# Editing a minibinder against an LtfC-type beta-sandwich protein

The target is the LtfC/p132/Gp6 beta-sandwich domain-containing protein from Nocardiaceae.

Target sequence: MTSSDPGYLGYRPIIEPLTLTTGASFVQTIQPSSGGVFPAGTAIGIVLTDPSGNALGTWWATVTATSAMWTVPSITADSIPVNTRYTMLATFPTTPSTTYAWYEGAIVRT

Starting binder: GLKVDFSKPINVSNGSSSKLLSPEELKDYEIVVSDEEDQGLMILYVVRLKDKSGNYKFNSRFIDFKQ

Backbone model:
């Protein structure tokens, strides 16, 4: 007997750990699928919060029409406390602007 | 949504650095694509490249999103 997937009100980010390796930079690229572009004015950031929900900062991607790239220096990445969580937010230059959560999860240090 | 176009160079990562791989260079790898759908707002394509020994060497992320 097939069950239907439950619908979601709104949308849900993809839940995935973000891995930081001690001593290394954090490097990540997200690219539009074939046929897509990031509109000019798109801002994509990784928002970091402590377990109490306090903001620890945002790591902004460098966004072009064809890529969103993070290169976070190791000194910055190494400073992230244990139990930090992240949410990746993408804001598009609609009127008014529209923000989506693409990813969220725990920071995992190796 | 559209899948990844491997006829053009793609940006890939080994976790601490990135590089651009041409379609000719991609021929040296087995391309493993997986996807995940989130109720019509976006589809993630995770691309992993296996070398000839069966080890994953690179990954990349592609996203098909709605605005």
């Amino acid at each position: 007997m097939t069950s239907s997937d439950p619908g979601y009100l709104g949308y849900r980010p993809i839940i995935e750990p973000l891995t930081l390796t001690t001593g290394a930079s954090f490097v990540q690229t997200i690219q539009p699928s074939s046929g897509g572009v990031f509109p000019a004015g798109t801002a994509i950031g990784i928002v970091l919060t402590d377990p109490s929900g306090n903001a620890l900062g945002t790591w902004w991607a460098t966004v072009t029409a064809t890529s969103a790239m993070w290169t976070v220096p190791s000194i910055t990445a190494d400073s992230i406390p244990v139990n930090t969580r992240y949410t990746m937010l993408a804001t598009f230059p609609t009127t008014p602007s529209t923000t989506y959560a693409w990813y969220e999860g725990a920071i995992v240090r190796t | 949504g559209l899948k990844v176009d491997f006829s053009k160079p793609i940006n890939v990562s080994n976790g601490s650095s990135s590089k651009l791989l041409s379609p000719e260079e991609l021929k040296d790898y087995e391309i493993v694509v997986s996807d995940e759908e989130d109720q019509g707002l976006m589809i993630l394509y995770v691309v992993r490249l296996k070398d000839k020994s069966g080890n994953y060497k690179f990954n990349s992320r592609f996203i098909d999103f709605k605005q």

Every structure and outcome here is computed, and none comes from an experiment.

## Strands 1 and 2 and the loop around binder position 42

Round 1. What does I10L, in the binder's strand 1, do?

Prediction: Predicted binding is essentially unchanged. Isoleucine only grazes target Q31 and leucine finds no lasting partner, so this side chain seems to contribute little. The starting binder remains the working design.

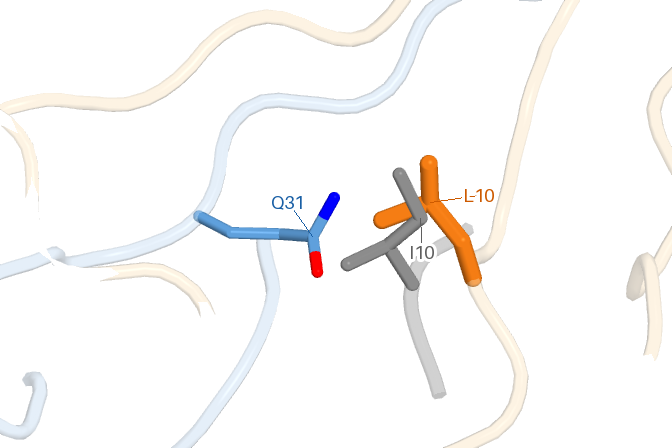
I10L beside target Q31, with the old side chain gray, the new one orange and target residues blue. Here and below, any dashes link polar atoms that lie close in one sampled model; a bond that most other predictions lack is treated as absent in the text.

Round 2. How does the loop edit M42W fare?

Prediction: The calculation has no clear preference, so M42 stays. Methionine lies against target I14 and W102, whereas tryptophan keeps only W102. Either hydrophobic side chain appears adequate.

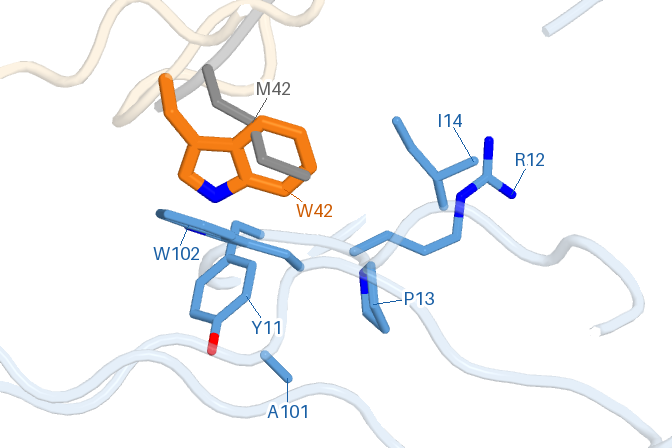
M42W with target I14, A101 and W102.

Round 3. What follows from S18Q in strand 2?

Prediction: Predicted affinity holds level, and the edit is dropped. Serine skims target V27 and M69. Glutamine rests on both and hydrogen-bonds to target T29, T71 and the W70 backbone. The cost of immobilizing and dehydrating a flexible polar side chain may cancel these gains.

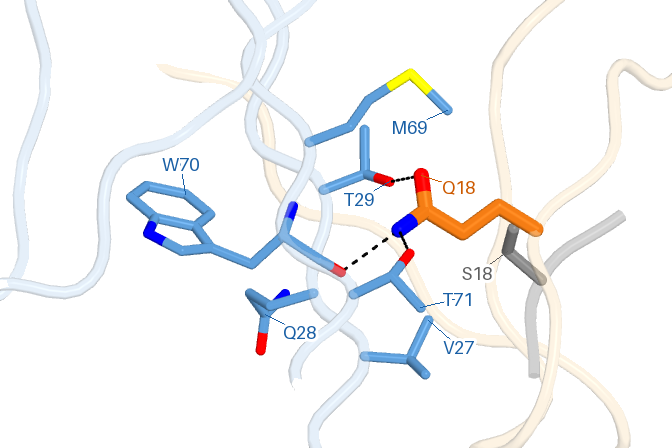
S18Q with target V27, T29, M69, W70 and T71.

## Strand 5 and its surroundings

Round 4. What happens with P23A in the helix, L41P in a loop, and N59K and I63V in strand 5?

Prediction: The modelled interface improves, and all four edits enter the working design. Binder position 41 trades target Y11 for Y100. Valine 63 preserves the backbone pairing with target Q31 and S33 and the contact with W102, while exchanging I30 for F38. Binder positions 23 and 59 have no stable partners before or after. Proline may stiffen the loop, or valine may fit the aromatic surface better, but no edit can be credited separately.

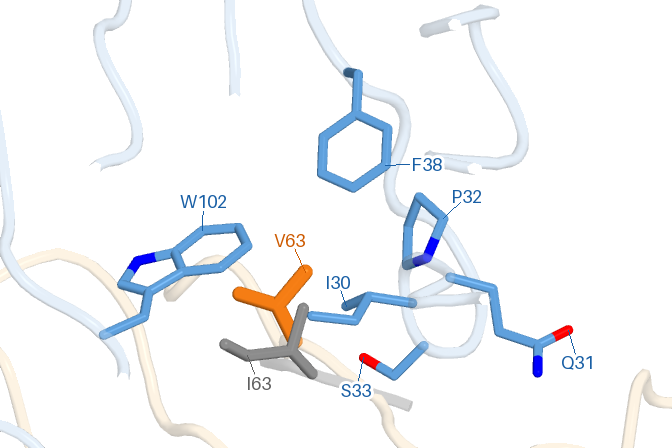
I63V with target I30, Q31, S33, F38 and W102.

Round 5. What is the effect of D38L in strand 3 with S60D, R61Q and F62N in strand 5?

Prediction: Predicted affinity falls sharply, and the set is discarded. In the working design, binder R61 forms a salt bridge with target E16 and contacts Y103. Binder S60 and F62 engage target Q31, while binder D38 hardly reaches target Y11. The variant cannot be placed reliably, so blaming lost charge pairing and packing is an inference.

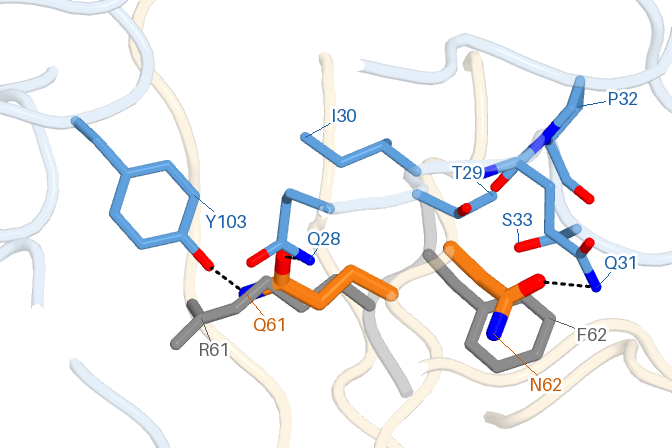
R61Q and F62N with target I30, Q31, S33 and Y103.

Round 6. What about the loop edits K3L and F65V, with S17V in strand 2 and R61Y in strand 5?

Prediction: The calculation strongly disfavors the set, which is not kept. Again no trustworthy bound arrangement emerges. Tyrosine cannot supply arginine's charge to target E16, and valine lacks the ring that lay against target P32, F38 and F92. These seem likelier causes than replacing binder K3, which bonded to target S34 through its backbone, or binder S17, which only brushed target V27.

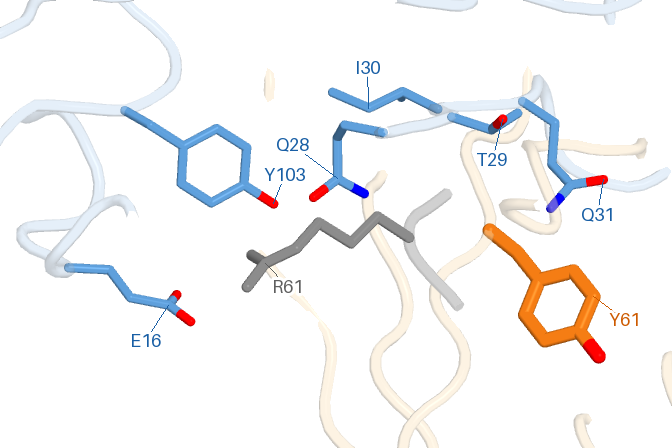
R61Y, laid onto the earlier design's pose, with target E16, I30, Q31 and Y103.

## Along the target strand from V27 to P32

Round 7. What does S13N in strand 1 do?

Prediction: Predicted binding is about the same, so S13 remains. Serine has no regular partner, while asparagine hydrogen-bonds to the target V27 backbone. Binder N11 loses its hydrogen bond to target T29, possibly offsetting the gain.

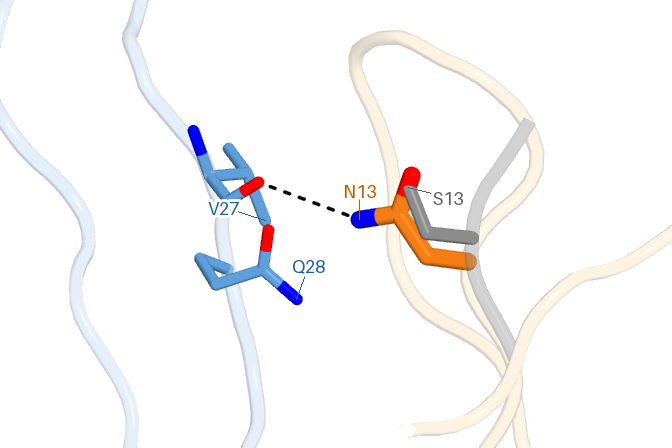
S13N with target V27 and Q28.

Round 8. How does F62R in strand 5 compare?

Prediction: The modelled interface is neither better nor worse, and F62 is retained. Both side chains lie against target Q31, suggesting that arginine's long stem can stand in for the ring.

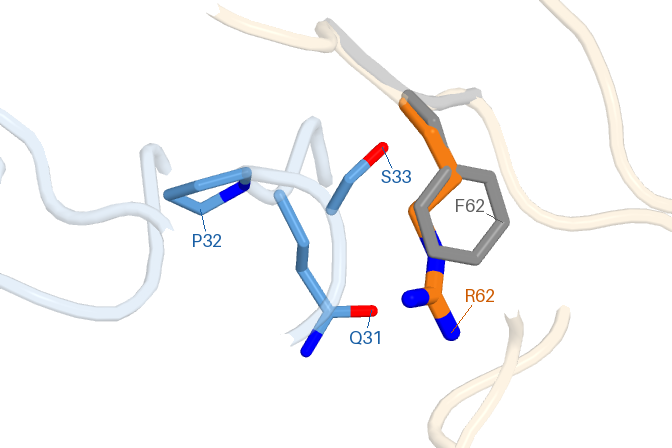
F62R with target Q31, P32 and S33.

Round 9. What comes of N11Y in strand 1?

Prediction: Predicted affinity rises, and Y11 joins the working design. Tyrosine gives up asparagine's hydrogen bond to target T29 but keeps the backbone bond to Q31, and its packing extends from T29 to Q31, S67 and M69. A broad ring probably covers this face of the sheet better than a small amide.

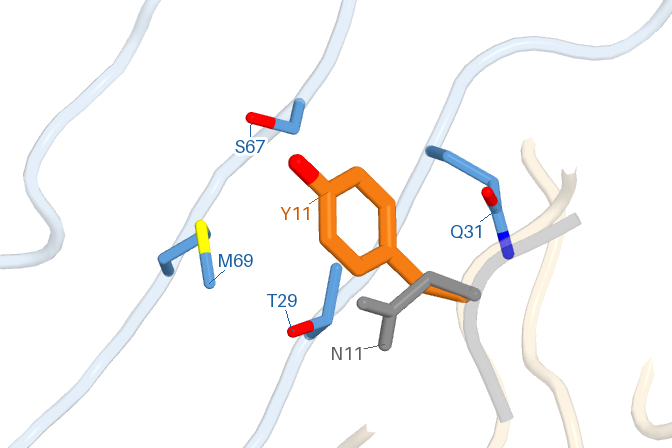
N11Y with target T29, Q31, S67 and M69.

Round 10. With binder Y11 in place, what does S13N do?

Prediction: The edit is favored by the calculation and carried forward. Where serine had no lasting contact, asparagine hydrogen-bonds to the target V27 and T29 backbones, and both bonds to and rests on Q28. The same edit was neutral in round 7, so the nearby tyrosine may help position the strand for these bonds.

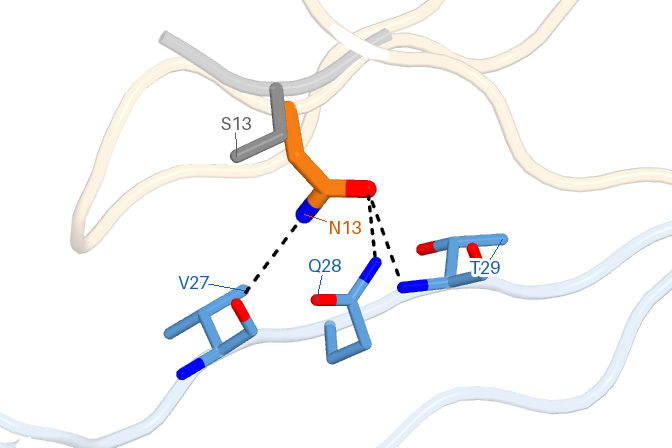
S13N with target V27, Q28 and T29.

## Strand 3, the loop after it, and strand 1

Round 11. What is the result of the loop edit G40L?

Prediction: Predicted binding is reduced, so glycine stays. Leucine settles on target Y11, which glycine only grazed, but the salt bridge between binder K59 and target E16 disappears, as does binder R61's packing on target Y103. A local gain may come at the price of shifting the rest of the interface.

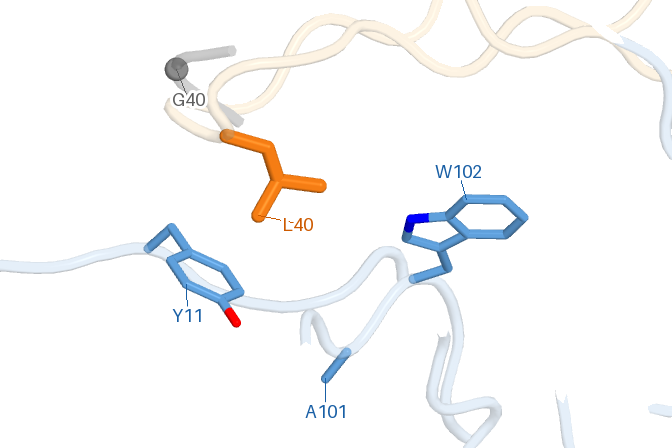
G40L with target Y11, A101 and W102.

Round 12. And M42E, in the same loop?

Prediction: The modelled interface deteriorates badly, and the edit is rejected. Methionine now nestles among target F92, Y100 and W102, whereas glutamate offers just a hydrogen bond to W102. That bond probably cannot repay the lost packing and the cost of placing a charge among aromatic rings.

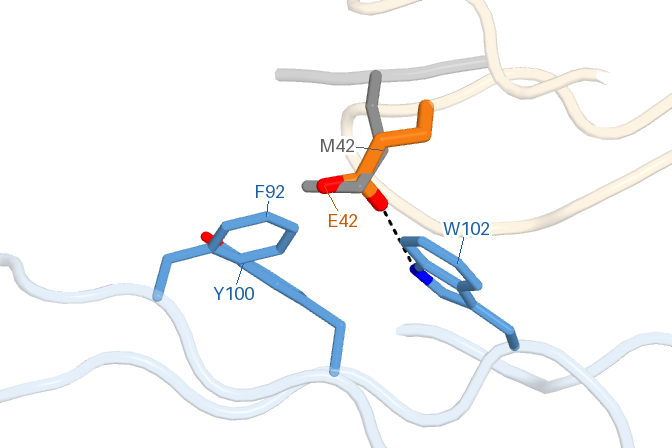
M42E with target F92, Y100 and W102.

Round 13. What does N13Q in strand 1 change?

Prediction: Predicted affinity barely moves, and N13 stays. Glutamine keeps the contacts with target V27 and Q28 but loses the bond to the T29 backbone. Either amide seems to serve.

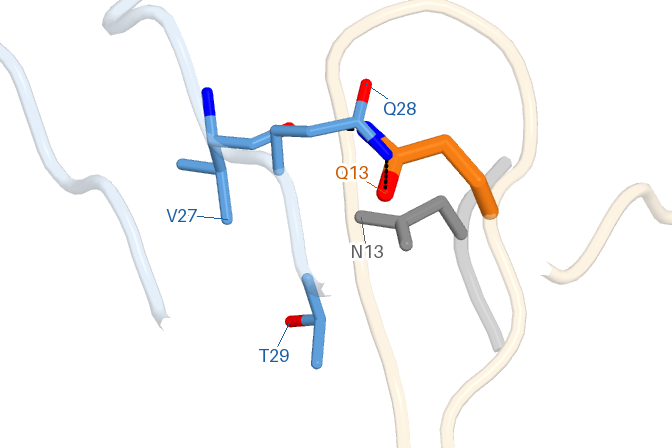
N13Q with target V27, Q28 and T29.

Round 14. How does E37S in strand 3 fare?

Prediction: Predicted binding is improved, and the working design takes S37. Glutamate's salt bridge and packing with target R12 give way to a hydrogen bond to that residue's backbone, while contact with target I14 persists. Binder V46 now reaches target I14, and binder V63 regains target F38. The smaller side chain may let the binder's sheet sit closer.

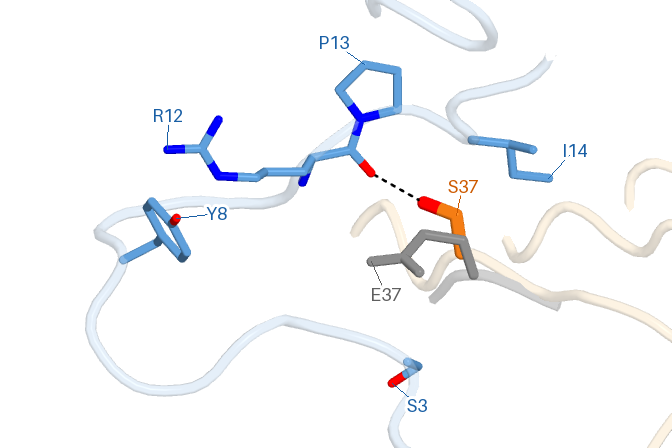
E37S with target R12, P13 and I14.

Round 15. What follows from G40V in the loop?

Prediction: Predicted affinity falls steeply, so G40 is kept. Glycine has no stable partner here, and valine scarcely reaches target Y100. Binder S37 loses its bond to target R12, and binder V46 loses target I14 and Y103. Since leucine is also disfavored, the loop may need a backbone shape that glycine adopts most easily.

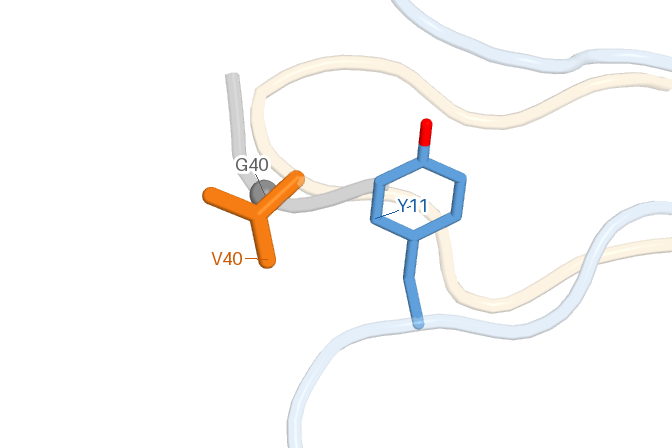
G40V with target Y11.

## Around the rim of the interface

Round 16. What does F65V, in the loop after strand 5, do alone?

Prediction: Predicted binding is greatly reduced, and the edit is dropped. Phenylalanine presses against target F38 and F92, whereas valine merely brushes target S33 and V37. It appears too short for the aromatic patch, which may also explain part of round 6.

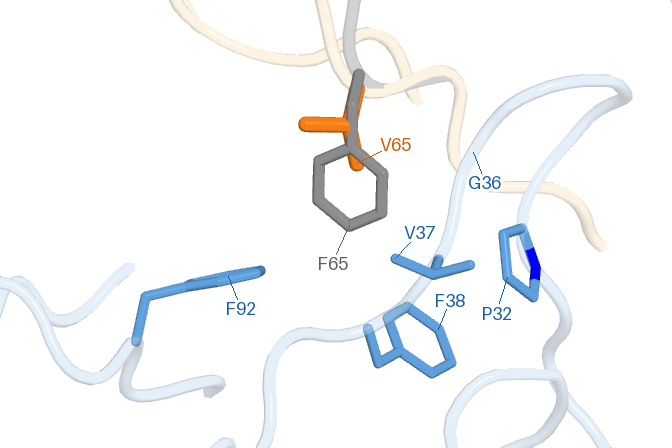
F65V with target V37, F38 and F92.

Round 17. What happens with Y11L, S18H and K59V, in strands 1, 2 and 5, plus the loop edit F65W?

Prediction: The combination is heavily disfavored by the calculation and set aside. Leucine 11 keeps its backbone bond to target Q31, but its packing shrinks to T29. Valine 59 forfeits the salt bridge with target E16. Tryptophan 65 retains target F92 and bonds to the V37 backbone but loses F38. Histidine 18 trades a hydrogen bond to target T29 for broader packing and a bond to the W70 backbone. The losses presumably dominate, though their shares are unknown.

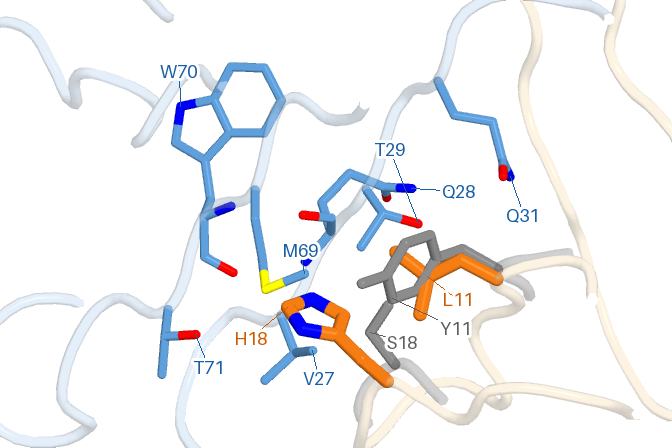
Y11L and S18H with target V27, T29, Q31, M69 and W70.

Round 18. What is the effect of the loop edit G15E?

Prediction: Predicted affinity stays roughly level, and G15 remains. A faint contact with target V27 becomes a faint one with target T21, consistent with a peripheral position.

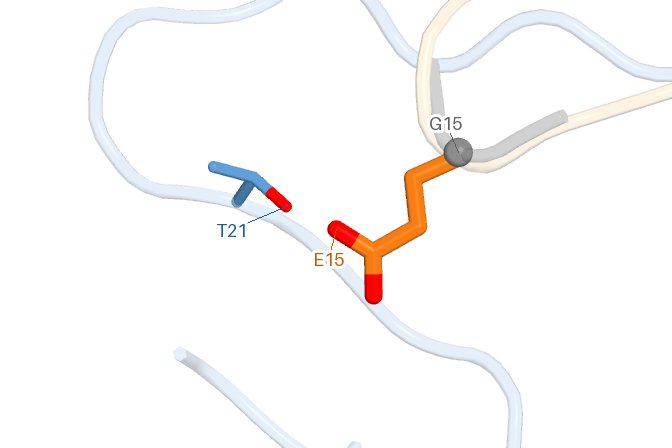
G15E with target T21.

Round 19. What about N13S in strand 1, S37R in strand 3, and V63I and D64E in strand 5?

Prediction: The modelled interface deteriorates severely, and none is kept. Serine 13 loses the hydrogen bonds to target V27, Q28 and T29. Arginine 37 adds contacts with target R12 and P13, but binder V46 loses target I14. Isoleucine 63 adds target I30, and binder position 64 still only grazes target S33. Undoing the gains of rounds 10 and 14 is a plausible cause, though no edit is isolated here.

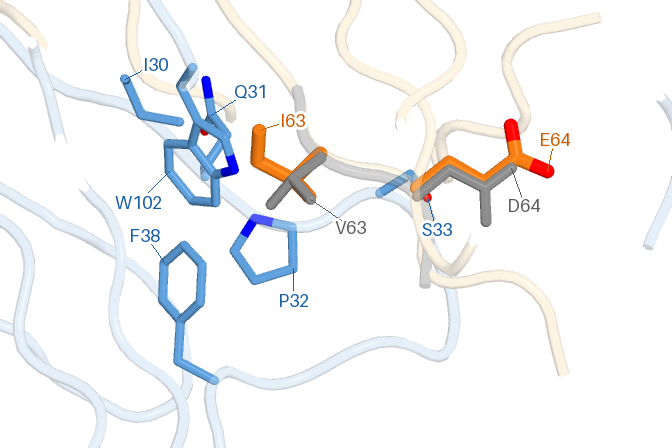
V63I and D64E with target I30, S33, F38 and W102.

## The whole interface

The best design is the working design from round 14, carrying N11Y, S13N, P23A, E37S, L41P, N59K and I63V. Its predicted binding is far better than the starting binder's, and its interface is modelled with confidence.

Final binder: GLKVDFSKPIYVNNGSSSKLLSAEELKDYEIVVSDESDQGPMILYVVRLKDKSGNYKFKSRFVDFKQ

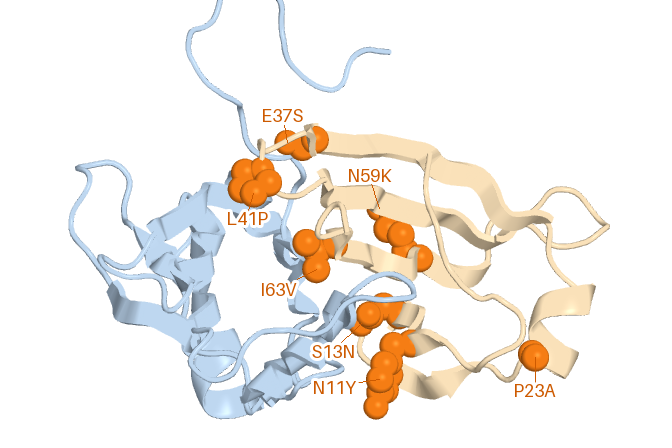
The final complex, with the target pale blue, the binder pale orange and side chains that differ from the start as orange spheres.

The predictions favor a binder strand whose positions 61 and 63 pair with the backbone of target Q31 and S33. Around it, they favor a sizeable hydrophobic residue at binder position 42 and phenylalanine at 65, covering target F38, F92, Y100 and W102. In the best model, binder L44 and V46 cover target I14, while binder K59 and R61 pair with target E16, though none of these is tested alone.

The calculation also prefers tyrosine at binder position 11, an amide at 13 alongside it, a small serine at 37 and glycine at 40. It disfavors a negative charge at 42, branched side chains at 40, a short one at 65, and the combinations that remove R61. Extra contacts alone, as at binder position 18, need not raise predicted affinity.